# Design review: a nanobody against a Eubacteriales cytoplasmic protein

The target was a cytoplasmic protein from Eubacteriales, or possibly one domain of it.

Target sequence: MKIKDLLPIGSIVRLQNGQKRLMITGVLQSKEDELDKQYDYLGILYPEGHIGGDFQYLFNHEDIDEIVFRGYEDQERQVFLNKLVGLYHQ

Starting nanobody, numbered sequentially rather than by an antibody scheme: QVQLQESGGGLVQAGGSLRLSCAVSGITEPIDIFYWYRQAPGKQRELVAIILKKGKTFYADSAKGRFTISRDNTKNTVYLQMDNLKPEDTAVYYCNALFKLQSYWGQGTQVTVSS

Folding the sequences together gives this model.
Amino acid sequence: MKIKDLLPIGSIVRLQNGQKRLMITGVLQSKEDELDKQYDYLGILYPEGHIGGDFQYLFNHEDIDEIVFRGYEDQERQVFLNKLVGLYHQ
Amino acid sequence: QVQLQESGGGLVQAGGSLRLSCAVSGITEPIDIFYWYRQAPGKQRELVAIILKKGKTFYADSAKGRFTISRDNTKNTVYLQMDNLKPEDTAVYYCNALFKLQSYWGQGTQVTVSS
Repeated sequence: MKIKDLLPIGSIVRLQNGQKRLMITGVLQSKEDELDKQYDYLGILYPEGHIGGDFQYLFNHEDIDEIVFRGYEDQERQVFLNKLVGLYHQ
Repeated sequence: QVQLQESGGGLVQAGGSLRLSCAVSGITEPIDIFYWYRQAPGKQRELVAIILKKGKTFYADSAKGRFTISRDNTKNTVYLQMDNLKPEDTAVYYCNALFKLQSYWGQGTQVTVSS
């Protein structure tokens, strides 16, 4: 997946074979014990929000079945994405 | 097949108590989150209480101080102890279980509180 196509943080999604909605809170994340495996997204339960470390979910863009709400985007975000492209060579 | 079976509803006089139960079959691991919801006639379904796998709880304002959610992970069962019941607690009560981002619902149990 290309960095330019990442959903913005604050997006609300539902994954394939899941009924529970997640809110995206991070991008390009790894598990602490698997630093060589990167996921496109980190999400938390919607509408509960952050209710503890056991309810944080790593997933990829291809895991998304439905984008319920696309999060906030502006120029600041575009500048950030451009910098990420340079750092990750994507 | 995953099934949720609620029980414990019924008719009770105001000031009385009921204990609802909801047992999950078809999943042997502890449920991630249990919820209780209720729906009164002509109203939207509303959240009553939440209990996480490790026992942390959250309550709607209408339930605080009167209702207690609890769970038994060995039986994959959630309970709602309802004390000091009022006519406005009359509703169909539903349990909901979240497991690995799948949401499972019971059929509901009627609670009727007479004045």

All structures and effects on binding described here were predicted by computation, and none was measured in a laboratory.

## 1. L101I

The first mutant carried L101I in the binder's CDR3. L101 had rested against the target's K20, L22 and Y57, and its backbone had hydrogen-bonded to the target backbone at Q19 and K20. With L101I built in, the nanobody was predicted to be a looser partner for the target, so the starting design remained the current lead.

I101 kept the backbone bonds and the contact with Y57, but touched the target's L15 and G18 in place of K20 and L22. Isoleucine is as large and about as hydrophobic as leucine, so the likely cause was shape: it branches closer to the backbone and fills the site differently.

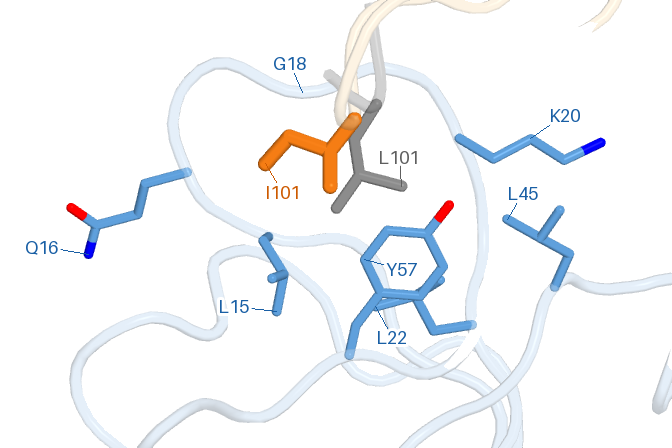
L101I, with the old side chain in gray, the new one in orange and target residues in blue, including L15, G18, K20, L22 and Y57. These views use one predicted model apiece and draw its polar contacts as dashes; the text goes by what most predictions agree on, which may be fewer bonds.

## 2. L101D and Q102H

This mutant paired L101D, at the leucine lying against the target's K20, L22 and Y57, with Q102H next door. Q102 had made a hydrogen bond to the backbone of the target's N17. When the pair was tried, modelled binding dropped steeply, and neither swap was kept.

The nanobody could not be placed reliably on the target, leaving no new contacts to inspect. Aspartate is short, charged and costly to bury among hydrophobic side chains, which made L101D a plausible cause. Its effect could not be separated from that of Q102H.

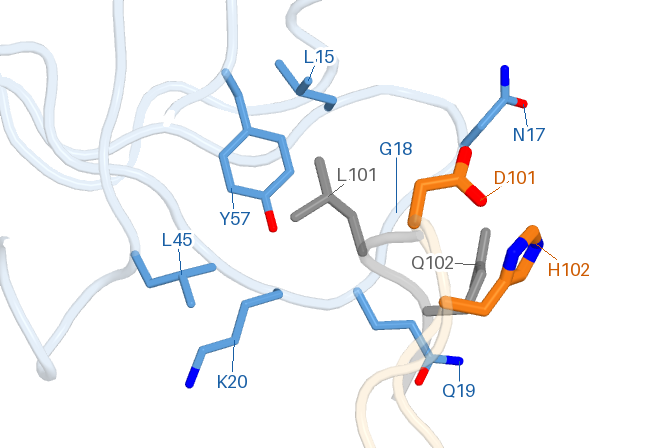
L101D and Q102H beside target residues including L15, N17, Q19, K20 and Y57.

## 3. D32L

The swap under evaluation was D32L in CDR1, where the aspartate had only grazed the target's F55. The resulting nanobody was predicted to be a far looser binder than the current lead and was set aside.

No dependable bound arrangement emerged, and the faint original contact did not explain so large a loss. A leucine might seem a good neighbour for a phenyl ring, but the aspartate may have been supporting the shape of its loop or facing solvent.

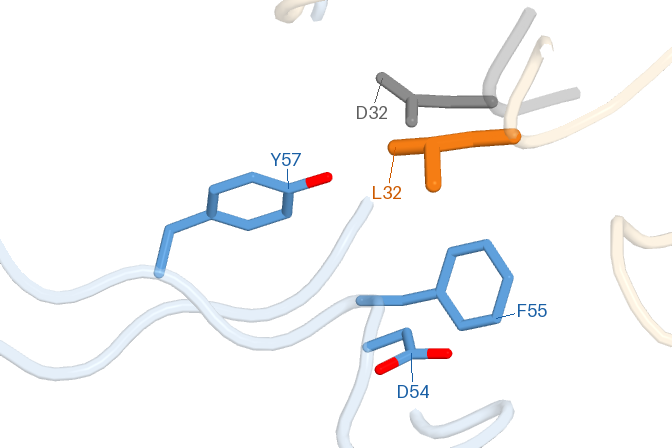
D32L near the target's D54, F55 and Y57.

## 4. L52V and L101E

L52V shortened a CDR2 leucine that had leaned on the target's F55. L101E put an acid in place of the CDR3 leucine that had met the target's K20, L22 and Y57. With both engineered in, the nanobody was expected to be a much looser partner, and the current lead stood.

The prediction gave no trustworthy complex. Glutamate could in principle pair with the target's K20, but both mutants with an acid at binder position 101 fared badly. That suggested a need for a nonpolar side chain there, although each mutant carried a second swap that may have contributed.

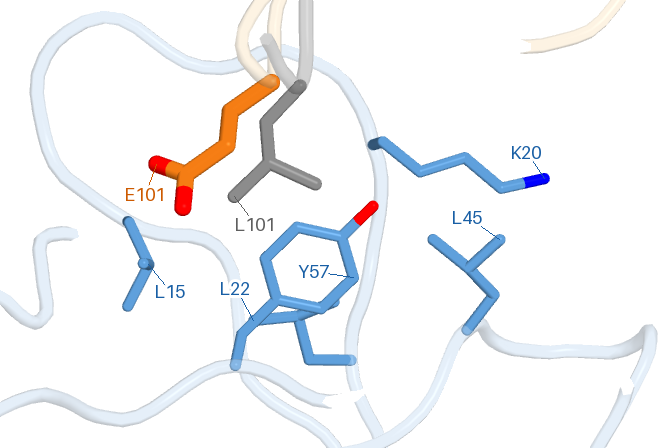
L101E among the target's L15, K20, L22, L45 and Y57.

## 5. I33V and S103R

I33V trimmed a CDR1 residue that had touched the target's F55. S103R enlarged a CDR3 residue whose backbone had hydrogen-bonded to the target's Q19. When these were tried together, computed binding fell sharply, and both were discarded.

The binding geometry was too uncertain to read. Arginine may have brought unwelcome positive charge close to the target's K20, and valine may have given up useful contact with F55. Neither swap was tested alone.

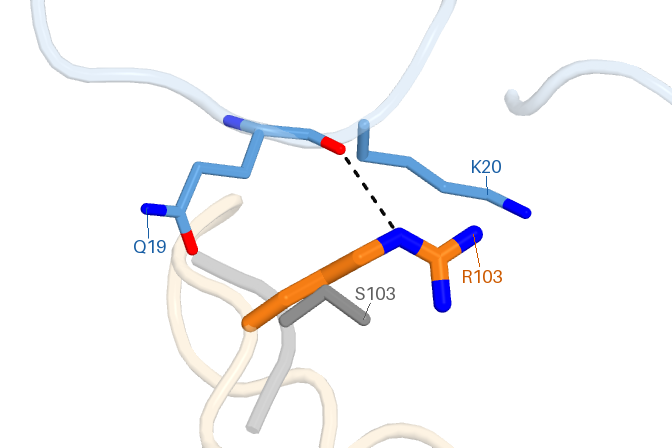
S103R next to the target's Q19 and K20.

## 6. K53V and Q102L

Under evaluation here were K53V in CDR2 and Q102L in CDR3. K53 had made no consistent contact with the target, while Q102 had hydrogen-bonded to the target backbone at N17. The result was a tighter predicted binder than the current lead, and it took over with both swaps.

L102 gave up the hydrogen bond and lay against the target's G18 and Q19, while V53 just brushed the target's F55. An exposed hydrogen bond often contributes little because water competes for it, so covering this loop with leucine may have been the better trade. Valine may also have suited the edge of F55 better than lysine did, and the credit could not be divided.

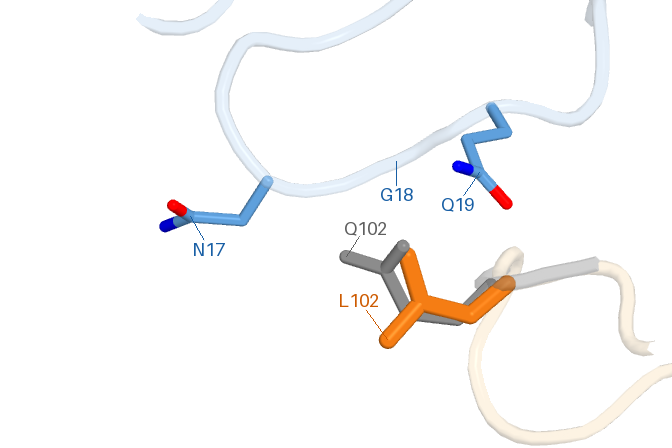
Q102L alongside the target's N17, G18 and Q19.

## 7. L52A

L52A cut back a CDR2 leucine that, in the current lead, had contacted the target's I51 and F55. With alanine installed, the nanobody was predicted to be a looser partner, so L52 stayed.

A52 still met F55 but no longer reached the target's I51. The loss of hydrophobic contact probably accounted for the decline, at least with the neighbouring binder residues as they then stood.

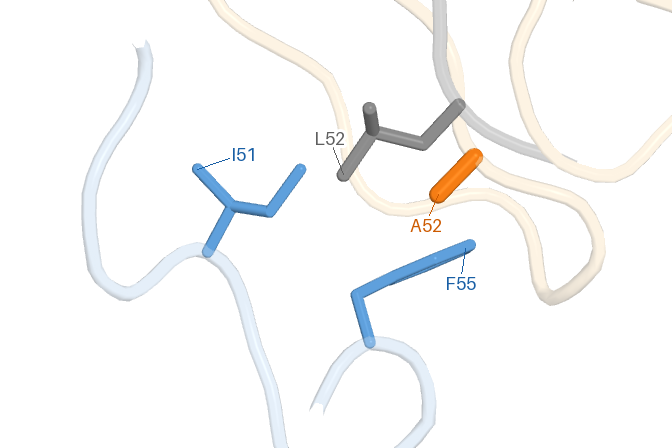
L52A facing the target's I51 and F55.

## 8. L101W

L101W placed the largest aromatic side chain where the binder's leucine had fitted against the target's K20, L22 and Y57. Once it was tried, binding dropped heavily according to the model, and the leucine was retained.

No credible placement of the nanobody was found. Tryptophan was probably too bulky for the site and may have prevented the backbone pairing with the target's Q19 and K20. Together with L101I, this suggested that hydrophobic character alone was not enough at this position.

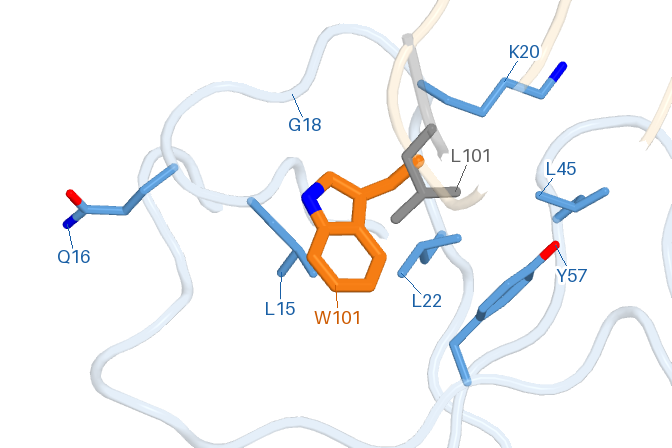
L101W amid target residues including L15, K20, L22, L45 and Y57.

## 9. I50W

The swap being evaluated was I50W, at a CDR2 position where isoleucine had formed no lasting contact with the target. The resulting nanobody was computed to bind more tightly than the current lead and replaced it.

W50 reached the target's E48 and I51. Its broad ring probably spanned a gap that isoleucine could not, covering the hydrophobic I51 and the carbon stem of E48. Unlike position 101, this site appeared to have room to spare.

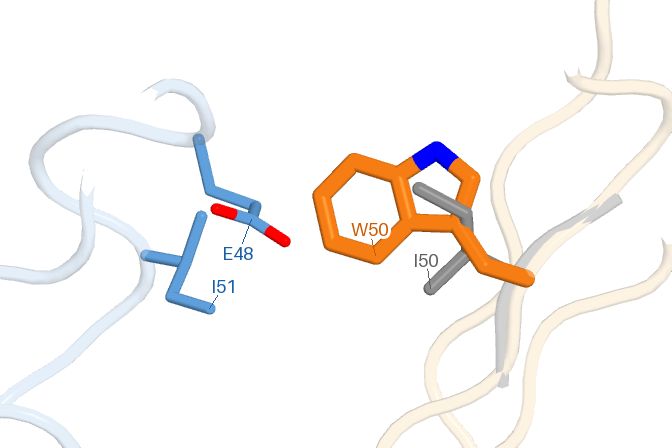
I50W with the target's E48 and I51.

## 10. S103F

S103F put an aromatic ring on the CDR3 residue whose backbone had bonded to the target's Q19. With this swap engineered in, the nanobody was predicted to be an essentially unchanged partner, and the current lead kept its serine.

F103 preserved the hydrogen bond and settled against the target's Q19 and K20. Elsewhere, the binder's Y35 stopped packing against the target's E48. The gain and the loss may have roughly cancelled.

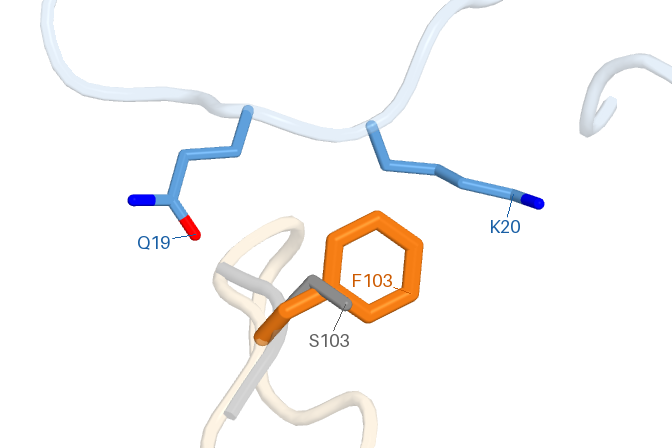
S103F beside the target's Q19 and K20.

## 11. L52A

L52A returned, this time in a binder carrying W50. As before, L52 had touched the target's I51 and F55. When the swap was tried in this setting, modelled binding held about steady, and the current lead was unchanged.

A52 again kept only F55, but the binder's D32 now pressed against that ring too, and its Y35 gained a hydrogen bond to the target's K20. With W50 available to cover the target's I51, the leucine had probably become dispensable. This would explain why the same swap had been costly in mutant 7.

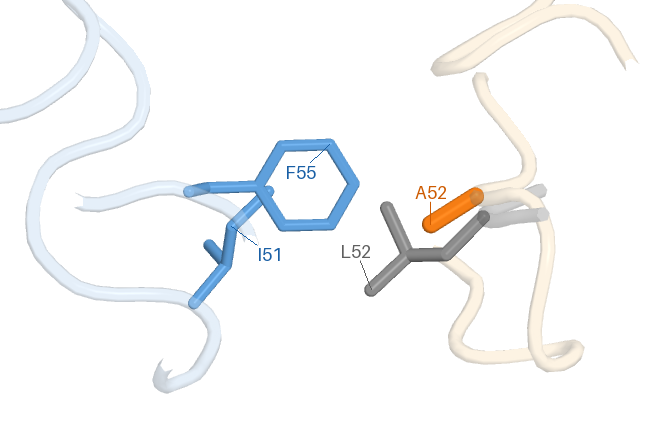
L52A shown with the target's I51 and F55.

## 12. W50S and L101V

The pair under evaluation was W50S and L101V. W50 had covered the target's E48 and I51, while L101 had contacted the target's K20, L22 and Y57 and paired with its backbone. The mutant was a far looser binder than the current lead in the prediction, and it was dropped.

S50 had no stable contact with the target. V101 touched the target's L15, L22 and Y57 but lacked the backbone bonds to Q19 and K20, and the binder's L102 came away from G18 and Q19. A new hydrogen bond from the binder's Y35 to the target's K20 did not make up the difference. The two smaller side chains seemed to have weakened separate patches at once, in unknown proportions.

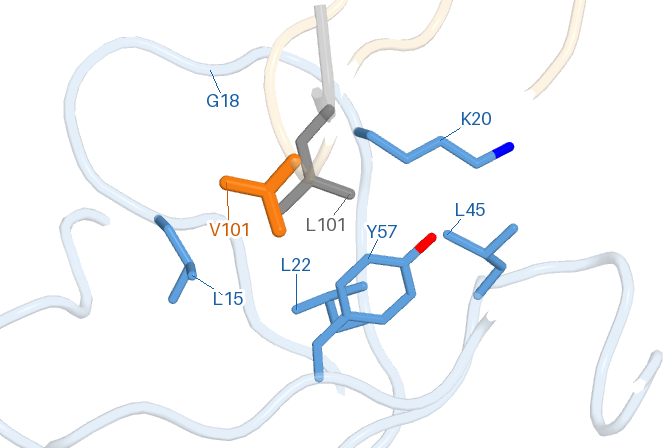
L101V among target residues including L15, G18, K20, L22 and Y57.

## 13. V53K and S103G

V53K restored the original lysine where valine had lightly touched the target's F55. S103G removed the side chain from the residue whose backbone had bonded to the target's Q19. With both built in, the nanobody was expected to be a looser partner, and neither was carried forward.

K53 still skimmed F55 and G103 kept the hydrogen bond, so the contacts did not explain the decline. Glycine may have made CDR3 more flexible, or lysine may have been a poorer neighbour for the target's ring.

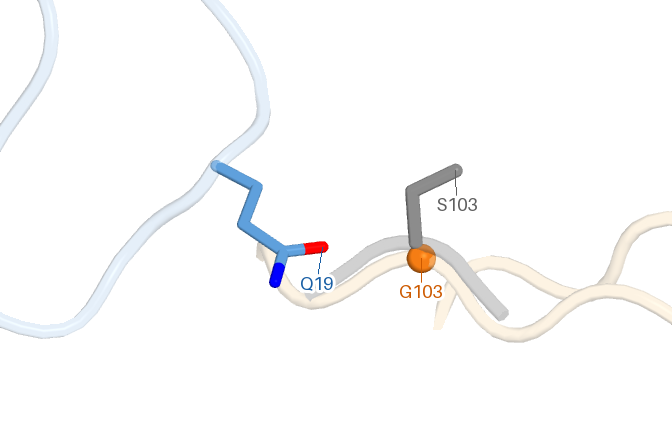
S103G next to the target's Q19.

## 14. L52A and S103F

This mutant combined L52A, at the leucine touching the target's I51 and F55, with S103F, at the serine bonded through its backbone to the target's Q19. When the two were tried together, predicted binding rose, and the mutant became the current lead.

A52 stayed on F55, and F103 lay along Q19 and K20 with its backbone bond intact. In CDR1, D32 gained packing against the target's F55, and I33 against the target's E48 and I51. In exchange, the binder's Y35 lost its packing against E48, and W50 lost I51.

Each swap alone had been about neutral in the same background, so the gain apparently needed both. One reading was that the smaller residue at 52 let CDR1 settle closer while the ring at 103 supported CDR3.

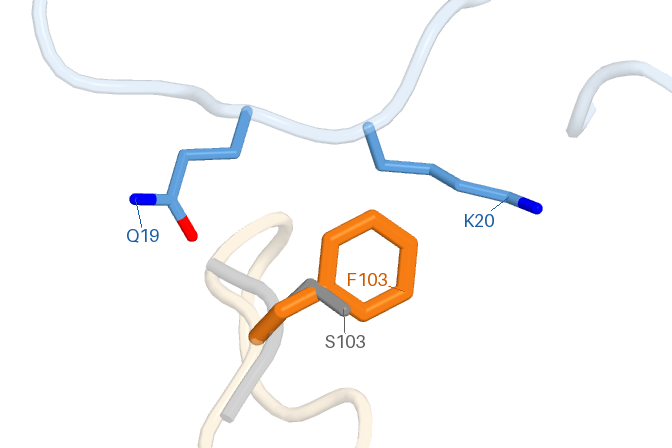
S103F shown with the target's Q19 and K20.

## 15. I33M and K56Y

The swaps being evaluated were I33M in CDR1 and K56Y in CDR2. I33 had contacted the target's E48, I51 and F55, and K56 had rested on the target's I51. The resulting nanobody was modelled as a looser binder than the current lead and was not adopted.

M33 kept the isoleucine's partners and added the target's L45, whereas Y56 made only glancing contact with I51. Weaker packing at 56, or the cost of ordering a flexible methionine, may have outweighed the added reach.

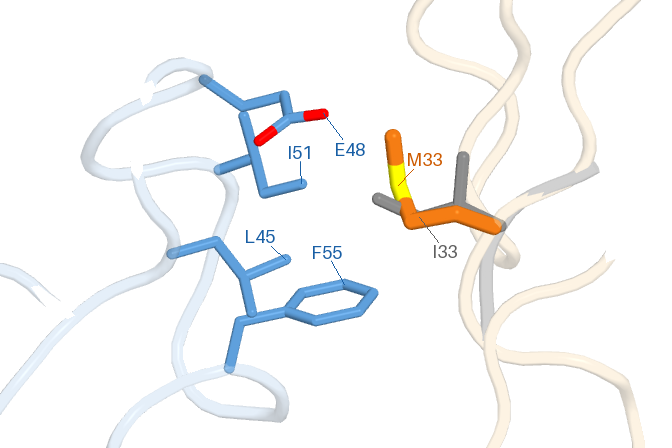
I33M among the target's L45, E48, I51 and F55.

## 16. D32N and I33Y

D32N removed the charge from a CDR1 residue that had sat against the target's F55. I33Y enlarged its neighbour, which had touched the target's E48, I51 and F55. With both engineered in, the nanobody was predicted to be a far looser partner, and the current lead stood.

N32 kept F55, and Y33 added the target's L45 to the existing contacts, but the binder's Y35 lost its hydrogen bond to the target's K20. Tyrosine may have crowded the interface. Alternatively, the aspartate itself may have mattered, since D32L had also fared very poorly.

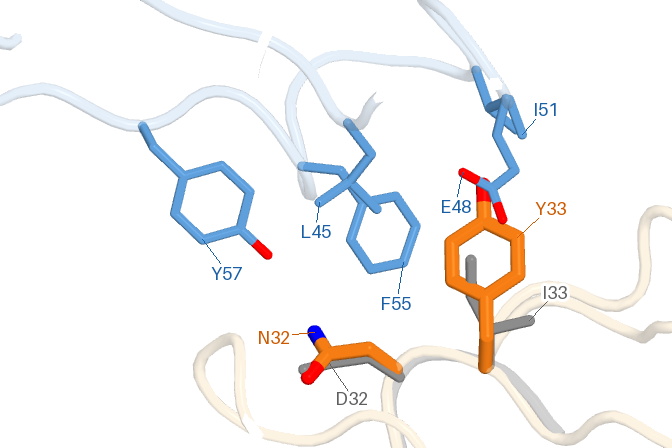
I33Y and D32N near the target's L45, E48, I51, F55 and Y57.

## The best design and what the predictions favored

Mutant 14 was the best design overall, carrying I50W, L52A, K53V, Q102L and S103F. It was predicted to bind far better than the starting nanobody, and its interface was modelled with confidence.

Final sequence: QVQLQESGGGLVQAGGSLRLSCAVSGITEPIDIFYWYRQAPGKQRELVAWIAVKGKTFYADSAKGRFTISRDNTKNTVYLQMDNLKPEDTAVYYCNALFKLLFYWGQGTQVTVSS

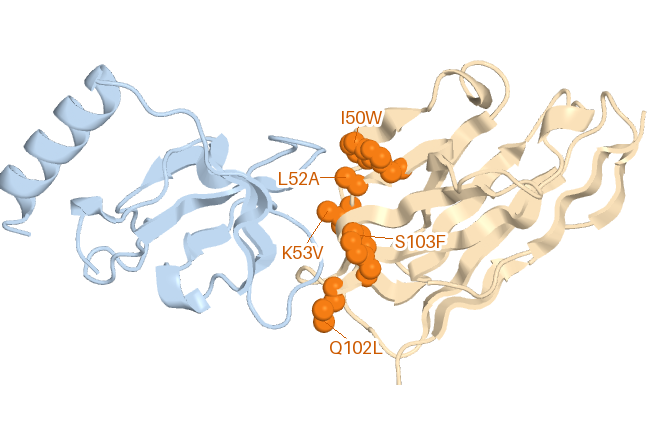
The whole final complex, with the target in pale blue, the binder in pale orange and the side chains that differ from the start as orange spheres.

In CDR3, the predictions favored leucine at 101, fitted against the target's K20, L22 and Y57 and paired through its backbone with Q19 and K20. Hydrophobic binder residues surrounded it: L98 on the target's K20 and L45, L102 on G18 and Q19, and F103 on Q19 and K20.

Across the target's E48, I51 and F55, they favored mostly nonpolar side chains of complementary sizes. The binder had a large aromatic at 50, isoleucine at 33 and valine at 53, although only W50 showed a benefit on its own. Alanine at 52 was tolerated once W50 was present and helped only together with F103. D32 was best left in place. The binder's Y35 hydrogen-bonded to the target's K20 and E48, and its K54 formed a salt bridge with the target's D54, but neither was varied.

The predictions argued against isoleucine or tryptophan at 101 and leucine at 32. On the less direct evidence of paired swaps, they also discouraged acids or valine at 101, serine at 50, arginine or glycine at 103, and the replacements tried for I33 and K56. They favored filling open space while preserving the CDR3 backbone pairing, and simply touching more of the target did not reliably improve predicted binding.